User: The target is a DhaL domain-containing protein from a Marinimicrobia bacterium: MKIKYIDGFRLQRAFQAGINHVITRKDYLNKINVFPVPDGDTGTNMAFTLATISEETKSNNNKQVSKVADAIADASLNGARGNSGSILAQFFVGFADGVSQLQKLTPKRFSQAIRTAKNYSYDALSEPKEGTILSVISDWADSVKNIHEKHDDFVKILDFAFEEAKESLRKTPEKLAILKKSGVVDAGAQGFVDFLEGIQHFI

The starting nanobody, numbered sequentially like the target, is: QVQLVESGGGLVQAEGSLRLSCLVSGDAFLRGPVGWYRQAPGKQREFVARIYPRIPDEYADSVRGRFTISKDNSKKTLYLQMGSLQPEDTAVYYCRLVTYEDYWGQGTQVTVSS

Advisor: All structures and binding outcomes here are computed, not measured.

User: Is this binder improved by Tyr100Leu?

Advisor: It appears not; predicted binding worsens sharply. In CDR3, Tyr100 rests against the target's Gln112 and makes a backbone hydrogen bond to Thr116. Leucine keeps that backbone, yet the candidate has no reliable placement, suggesting that the side chain matters too.

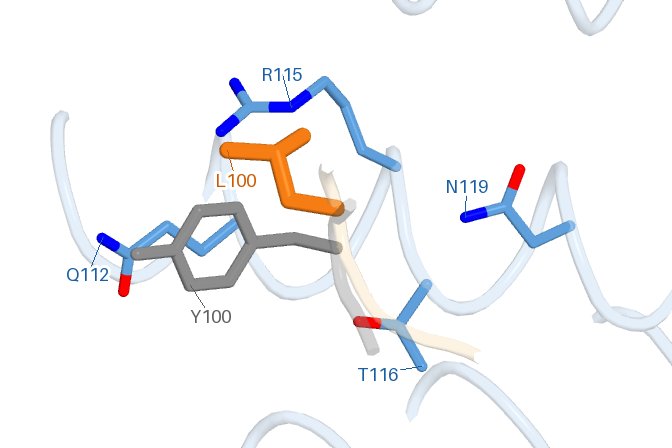
Tyr100Leu overlaid on the parent's pose near Gln112, Arg115, Thr116 and Asn119, with the old side chain gray, the new orange and target residues blue. Only one of the repeated predictions is pictured each time, with dashes for its possible hydrogen bonds; the description keeps to bonds found in a majority of the models.

User: How does binding shift with Thr99Pro?

Advisor: It probably weakens greatly. Thr99 in CDR3 hydrogen-bonds through its backbone to the target's Asn119. Proline lacks an amide hydrogen and restricts the loop, which may explain why no dependable complex emerges.

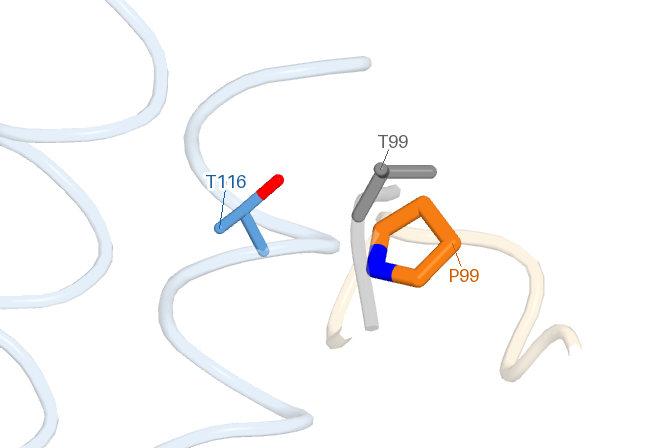
Thr99Pro beside the target's Thr116.

User: Does Val98Thr compromise binding relative to the parent sequence?

Advisor: Yes, the prediction is weaker. Both versions of this CDR3 residue touch the target's Asn119. Contacts appear elsewhere with Asp74, Ser100 and Arg115, but the binder's Arg50 and Arg96 lose their salt bridges to Asp123, plausibly the greater cost.

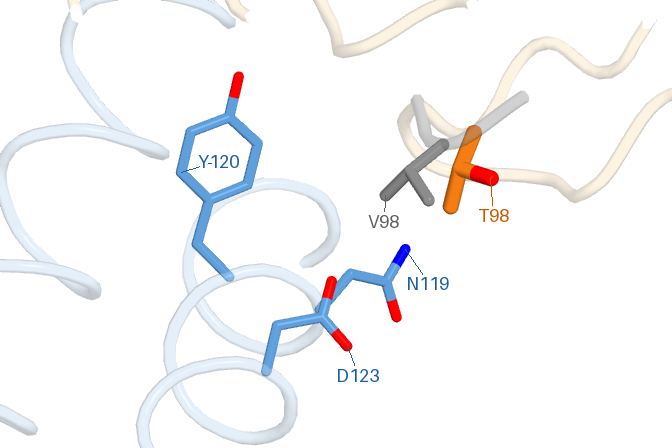
Val98Thr with the target's Asn119, Tyr120 and Asp123.

User: With Arg31Pro, Pro53Thr and Ile55Thr, does the binder hold on more firmly?

Advisor: No, less firmly, as modelled. Pro31 in CDR1 meets the target's Asp97, which arginine only grazed. In CDR2, Thr53 adds a hydrogen bond to its Asp97 contact, and Thr55 settles against Leu77. However, the binder's Arg50 leaves Asp123 and its Tyr52 leaves Tyr120, losses that may outweigh those gains.

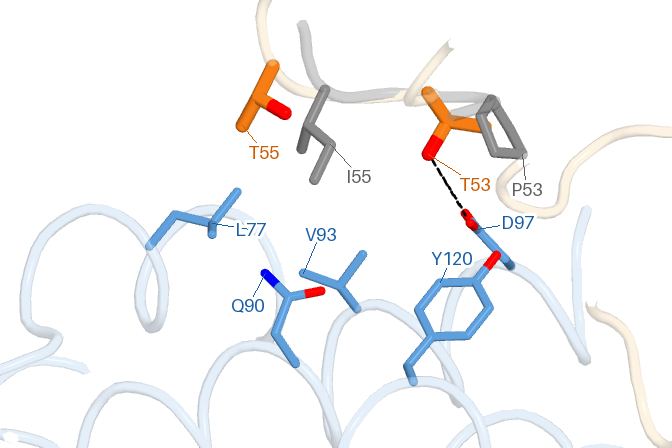
Pro53Thr and Ile55Thr with the target's Leu77, Gln90, Val93, Asp97 and Tyr120.

User: Is the Asp102His candidate a poorer binder than the parent sequence?

Advisor: Yes, it is predicted to be far poorer, with no trustworthy placement. Asp102 in CDR3 has no consistent target contact to lose, so the contacts don't explain this.

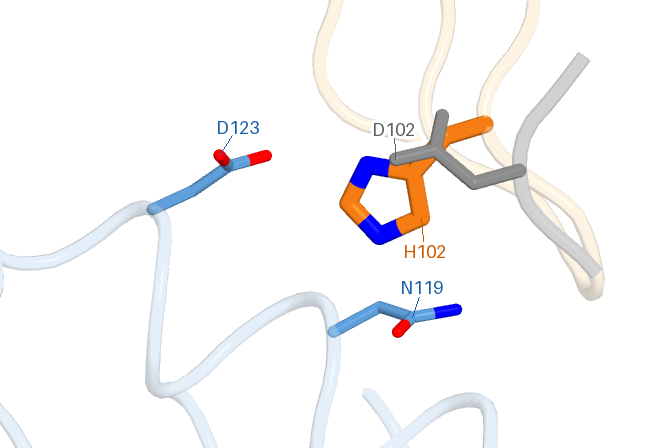
Asp102His near the target's Asn119 and Asp123.

User: Do Gly32Ala, Arg50Ile and Arg96Lys improve the binder?

Advisor: It appears not; computed binding falls steeply and the pose is uncertain. Gly32 in CDR1 only brushes the target's Tyr120, but Arg50 in CDR2 and Arg96 in CDR3 both pair with Asp123. Isoleucine removes one charge and lysine reshapes the other, a likely cause, although the mutations cannot be separated.

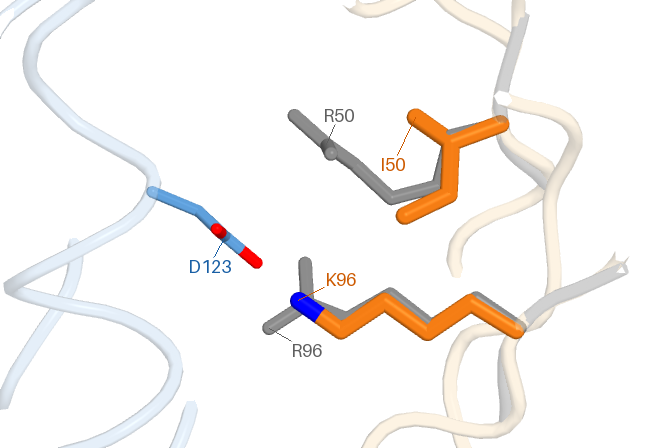
Arg96Lys and Arg50Ile overlaid on the parent's pose at the target's Asp123.

User: What happens to binding with Gly32Ala, Pro33Gly and Glu101Trp?

Advisor: It likely weakens severely, and no convincing complex forms. Pro33 in CDR1 lies against the target's Tyr120, while Gly32 and CDR3's Glu101 hardly reach Tyr120 and Asn119, respectively. Losing proline's ring and stiffness could hurt, as could the added bulk elsewhere.

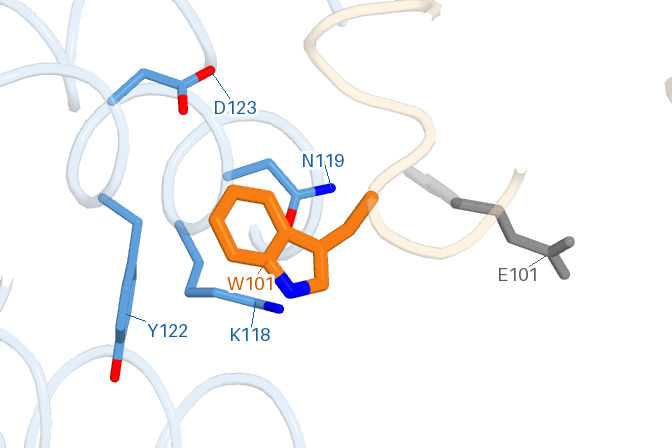
Glu101Trp overlaid on the parent's pose near the target's Lys118, Asn119, Tyr122 and Asp123.

User: Does Tyr100Lys compromise binding?

Advisor: Yes, heavily, according to the prediction. Tyrosine's contacts with the target's Gln112 and Thr116 give way to an unresolved pose. Lysine's positive charge may be unwelcome near the target's Arg115, though that cannot account for leucine's result.

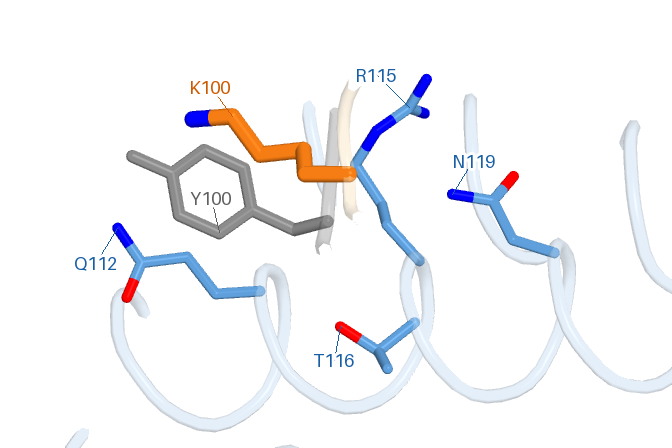
Tyr100Lys with the target's Gln112, Arg115, Thr116 and Asn119.

User: Would Thr99His give a firmer hold?

Advisor: No, a much looser one is expected, without a credible pose. Unlike proline, histidine could retain the backbone bond to the target's Asn119. Both results suggest that threonine itself suits this loop's shape.

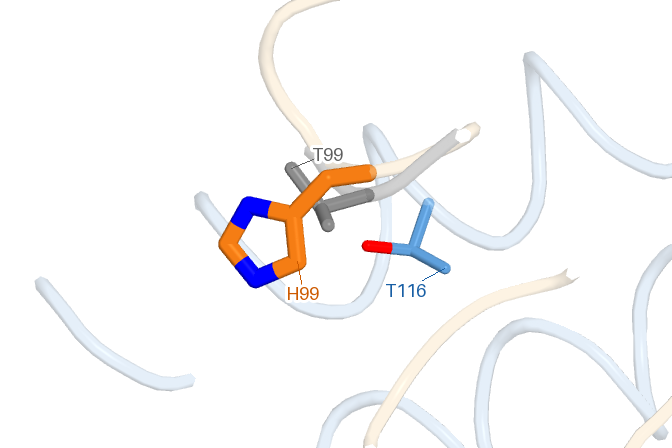
Thr99His beside the target's Thr116.

User: Is a candidate with Gly32Tyr and Tyr52Trp a poorer binder?

Advisor: No, it is predicted to be better, and becomes the parent sequence. Where glycine offered almost nothing, Tyr32 touches the target's Asp97 and Thr116 and hydrogen-bonds to the Asp97 backbone. In CDR2, Trp52 keeps tyrosine's Tyr120 contact and extends to Gln90 and Asp123.

The binder's Pro53 leaves Asp97, but its Arg54 gains a salt bridge to Asp74, Val98 reaches Tyr120, and Tyr100 adds a backbone bond to Asn119. The larger rings probably fill spare room, though neither earns the credit alone.

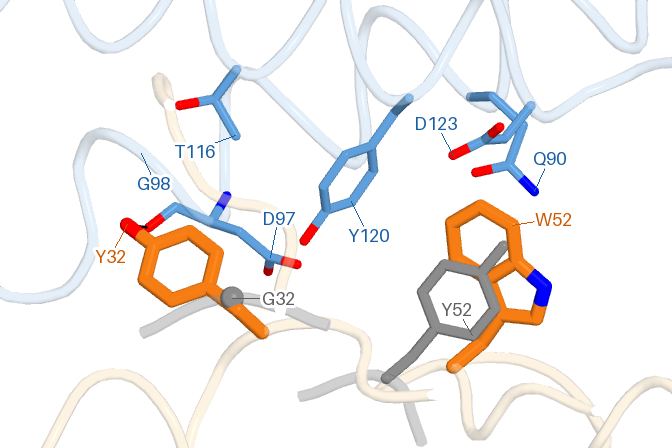
Tyr52Trp and Gly32Tyr with the target's Gln90, Asp97, Thr116, Tyr120 and Asp123.

User: Is the binder improved by Arg31Leu, Arg54Gln and Ile55Arg?

Advisor: It appears not; modelled binding is much worse. Arg54 in CDR2 bridges the target's Asp70, Asp74 and Asp97 and touches Val93, whereas neutral glutamine holds nothing steadily. Leu31 also has no lasting contact. Arg55 trades Leu77 for Val93 and a salt bridge to Asp97, apparently too little compensation. The binder's Arg50 and Trp52 lose packing too.

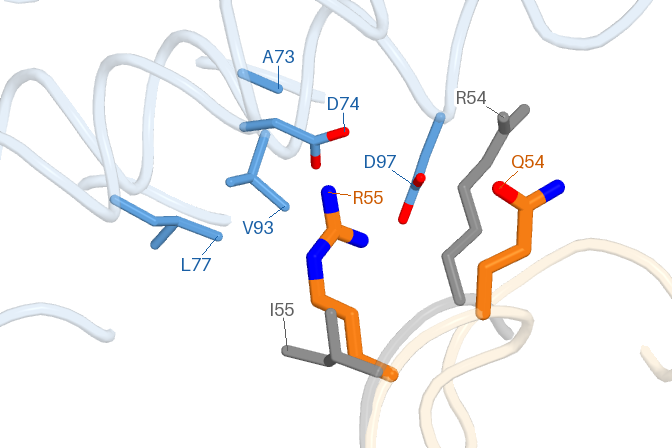
Arg54Gln and Ile55Arg near the target's Asp74, Leu77, Val93 and Asp97, with the old binder overlaid on the new pose.

User: How does binding shift with Val98Glu?

Advisor: It probably drops a long way, with no secure placement. Valine nestles against the target's Asn119 and Tyr120. Glutamate is longer and brings negative charge near Asp123, so crowding or repulsion is plausible.

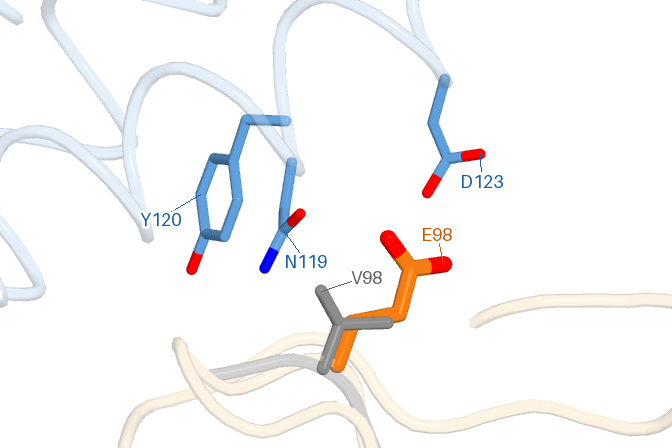
Val98Glu overlaid on the parent's pose near the target's Asn119, Tyr120 and Asp123.

User: Do Tyr32Gly, Ile55Pro and Tyr100Asn compromise binding?

Advisor: Yes, the predicted loss is large and the pose unreliable. Glycine gives up the ring touching the target's Asp97 and Thr116, proline replaces the residue on Leu77, and asparagine alters the one on Gln112. Any could contribute.

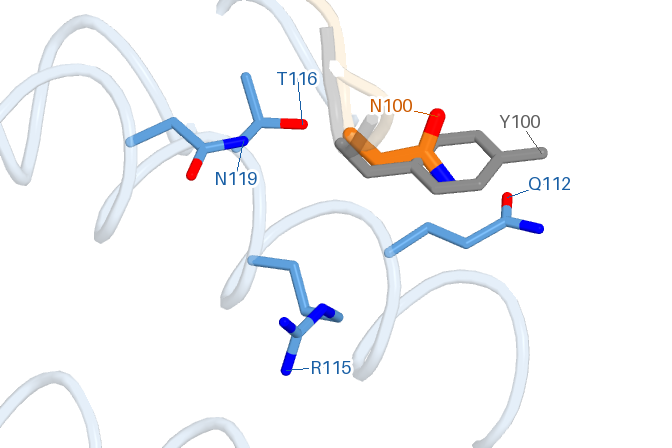
Tyr100Asn overlaid on the parent's pose near the target's Gln112, Arg115, Thr116 and Asn119.

User: With Ile55Leu, Tyr100Asp and Asp102His, does the binder hold on more firmly?

Advisor: Yes, more firmly in the prediction, and all three carry forward. Leu55 preserves the greasy contact with the target's Leu77. Asp100 retains Gln112 and the backbone bonds to Thr116 and Asn119, and adds packing against Arg115, whose charge may suit it although no salt bridge appears. His102 touches and hydrogen-bonds to Asn119, which aspartate did not. Asp102His fared badly alone in the starting sequence, so its effect seems to depend on the other residues.

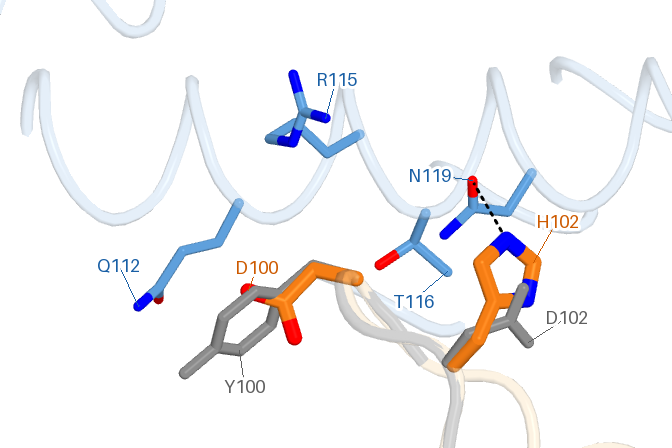
Tyr100Asp and Asp102His with the target's Gln112, Arg115, Thr116 and Asn119.

User: Is Val98Thr, made in this parent sequence, a poorer binder?

Advisor: No, it is computed to be better, and is kept. Threonine, close to valine in shape, still touches the target's Asn119 and Tyr120, while the binder's His102 loses its hydrogen bond to Asn119. The contacts don't explain the gain, but this time the Asp123 salt bridges survive.

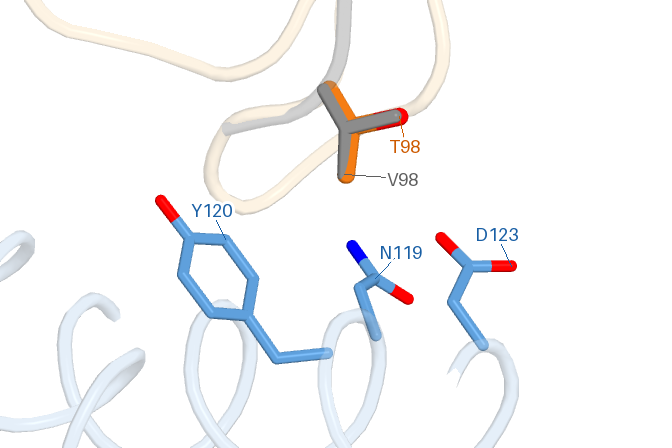
Val98Thr with the target's Asn119, Tyr120 and Asp123.

User: Do Trp52Arg, Leu55Val and His102Ala improve the binder?

Advisor: It appears not; predicted binding worsens greatly. Arg52 hydrogen-bonds to the target's Gln90 and the Asp123 backbone but loses tryptophan's contact with Tyr120. Val55 stays on Leu77, while Ala102 gives up Asn119. Even with extra contacts from the binder's Arg50 and Arg54, the new bonds seem not to repay the lost ring packing.

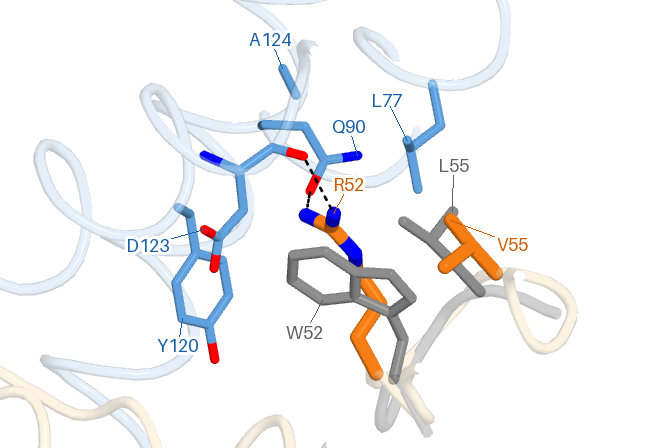
Trp52Arg and Leu55Val with the target's Leu77, Gln90, Tyr120 and Asp123.

User: How does binding shift with Arg96Tyr?

Advisor: It likely weakens markedly. Arginine's salt bridge to the target's Asp123 disappears, and tyrosine finds no stable partner, although the binder's His102 regains its bond to Asn119. As a lone mutation, this points to the value of arginine's charge pairing.

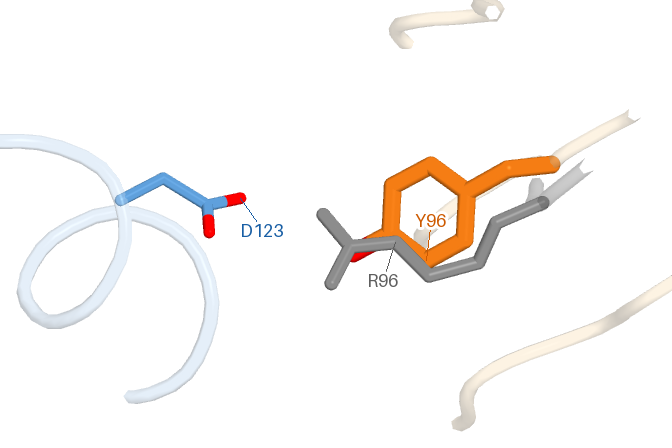
Arg96Tyr beside the target's Asp123.

User: Which candidate is best overall, and what does this target want?

Advisor: The best carries Gly32Tyr, Tyr52Trp, Ile55Leu, Val98Thr, Tyr100Asp and Asp102His, and is predicted to bind far better than the start, with a confidently modelled interface.

Its sequence is: QVQLVESGGGLVQAEGSLRLSCLVSGDAFLRYPVGWYRQAPGKQREFVARIWPRLPDEYADSVRGRFTISKDNSKKTLYLQMGSLQPEDTAVYYCRLTTDEHYWGQGTQVTVSS

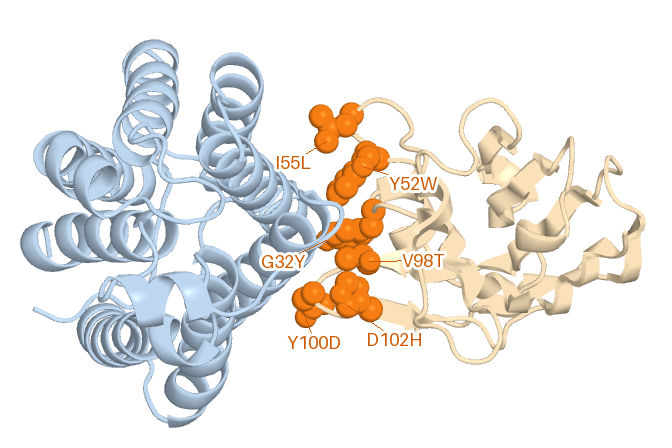
The whole final complex, with the target pale blue, the binder pale orange and mutated side chains as orange spheres.

The predictions favor arginines facing two acidic sites: the binder's Arg50 and Arg96 at the target's Asp123, and Arg54 at Asp70, Asp74 and Asp97. They also favor rings, with the binder's Pro33 and Trp52 on the target's Tyr120 and Tyr32 on Asp97, plus a hydrophobic residue such as Leu55 on Leu77.

In CDR3, they favor compact threonines at 98 and 99 and backbone bonds to the target's Thr116 and Asn119, with the binder's Asp100 beside Arg115 and His102 against Asn119. Thr98 and His102 are supported only in the later sequence context.

They disfavor replacing those arginines or rings, glutamate at binder position 98, proline or histidine at 99, and leucine or lysine at 100.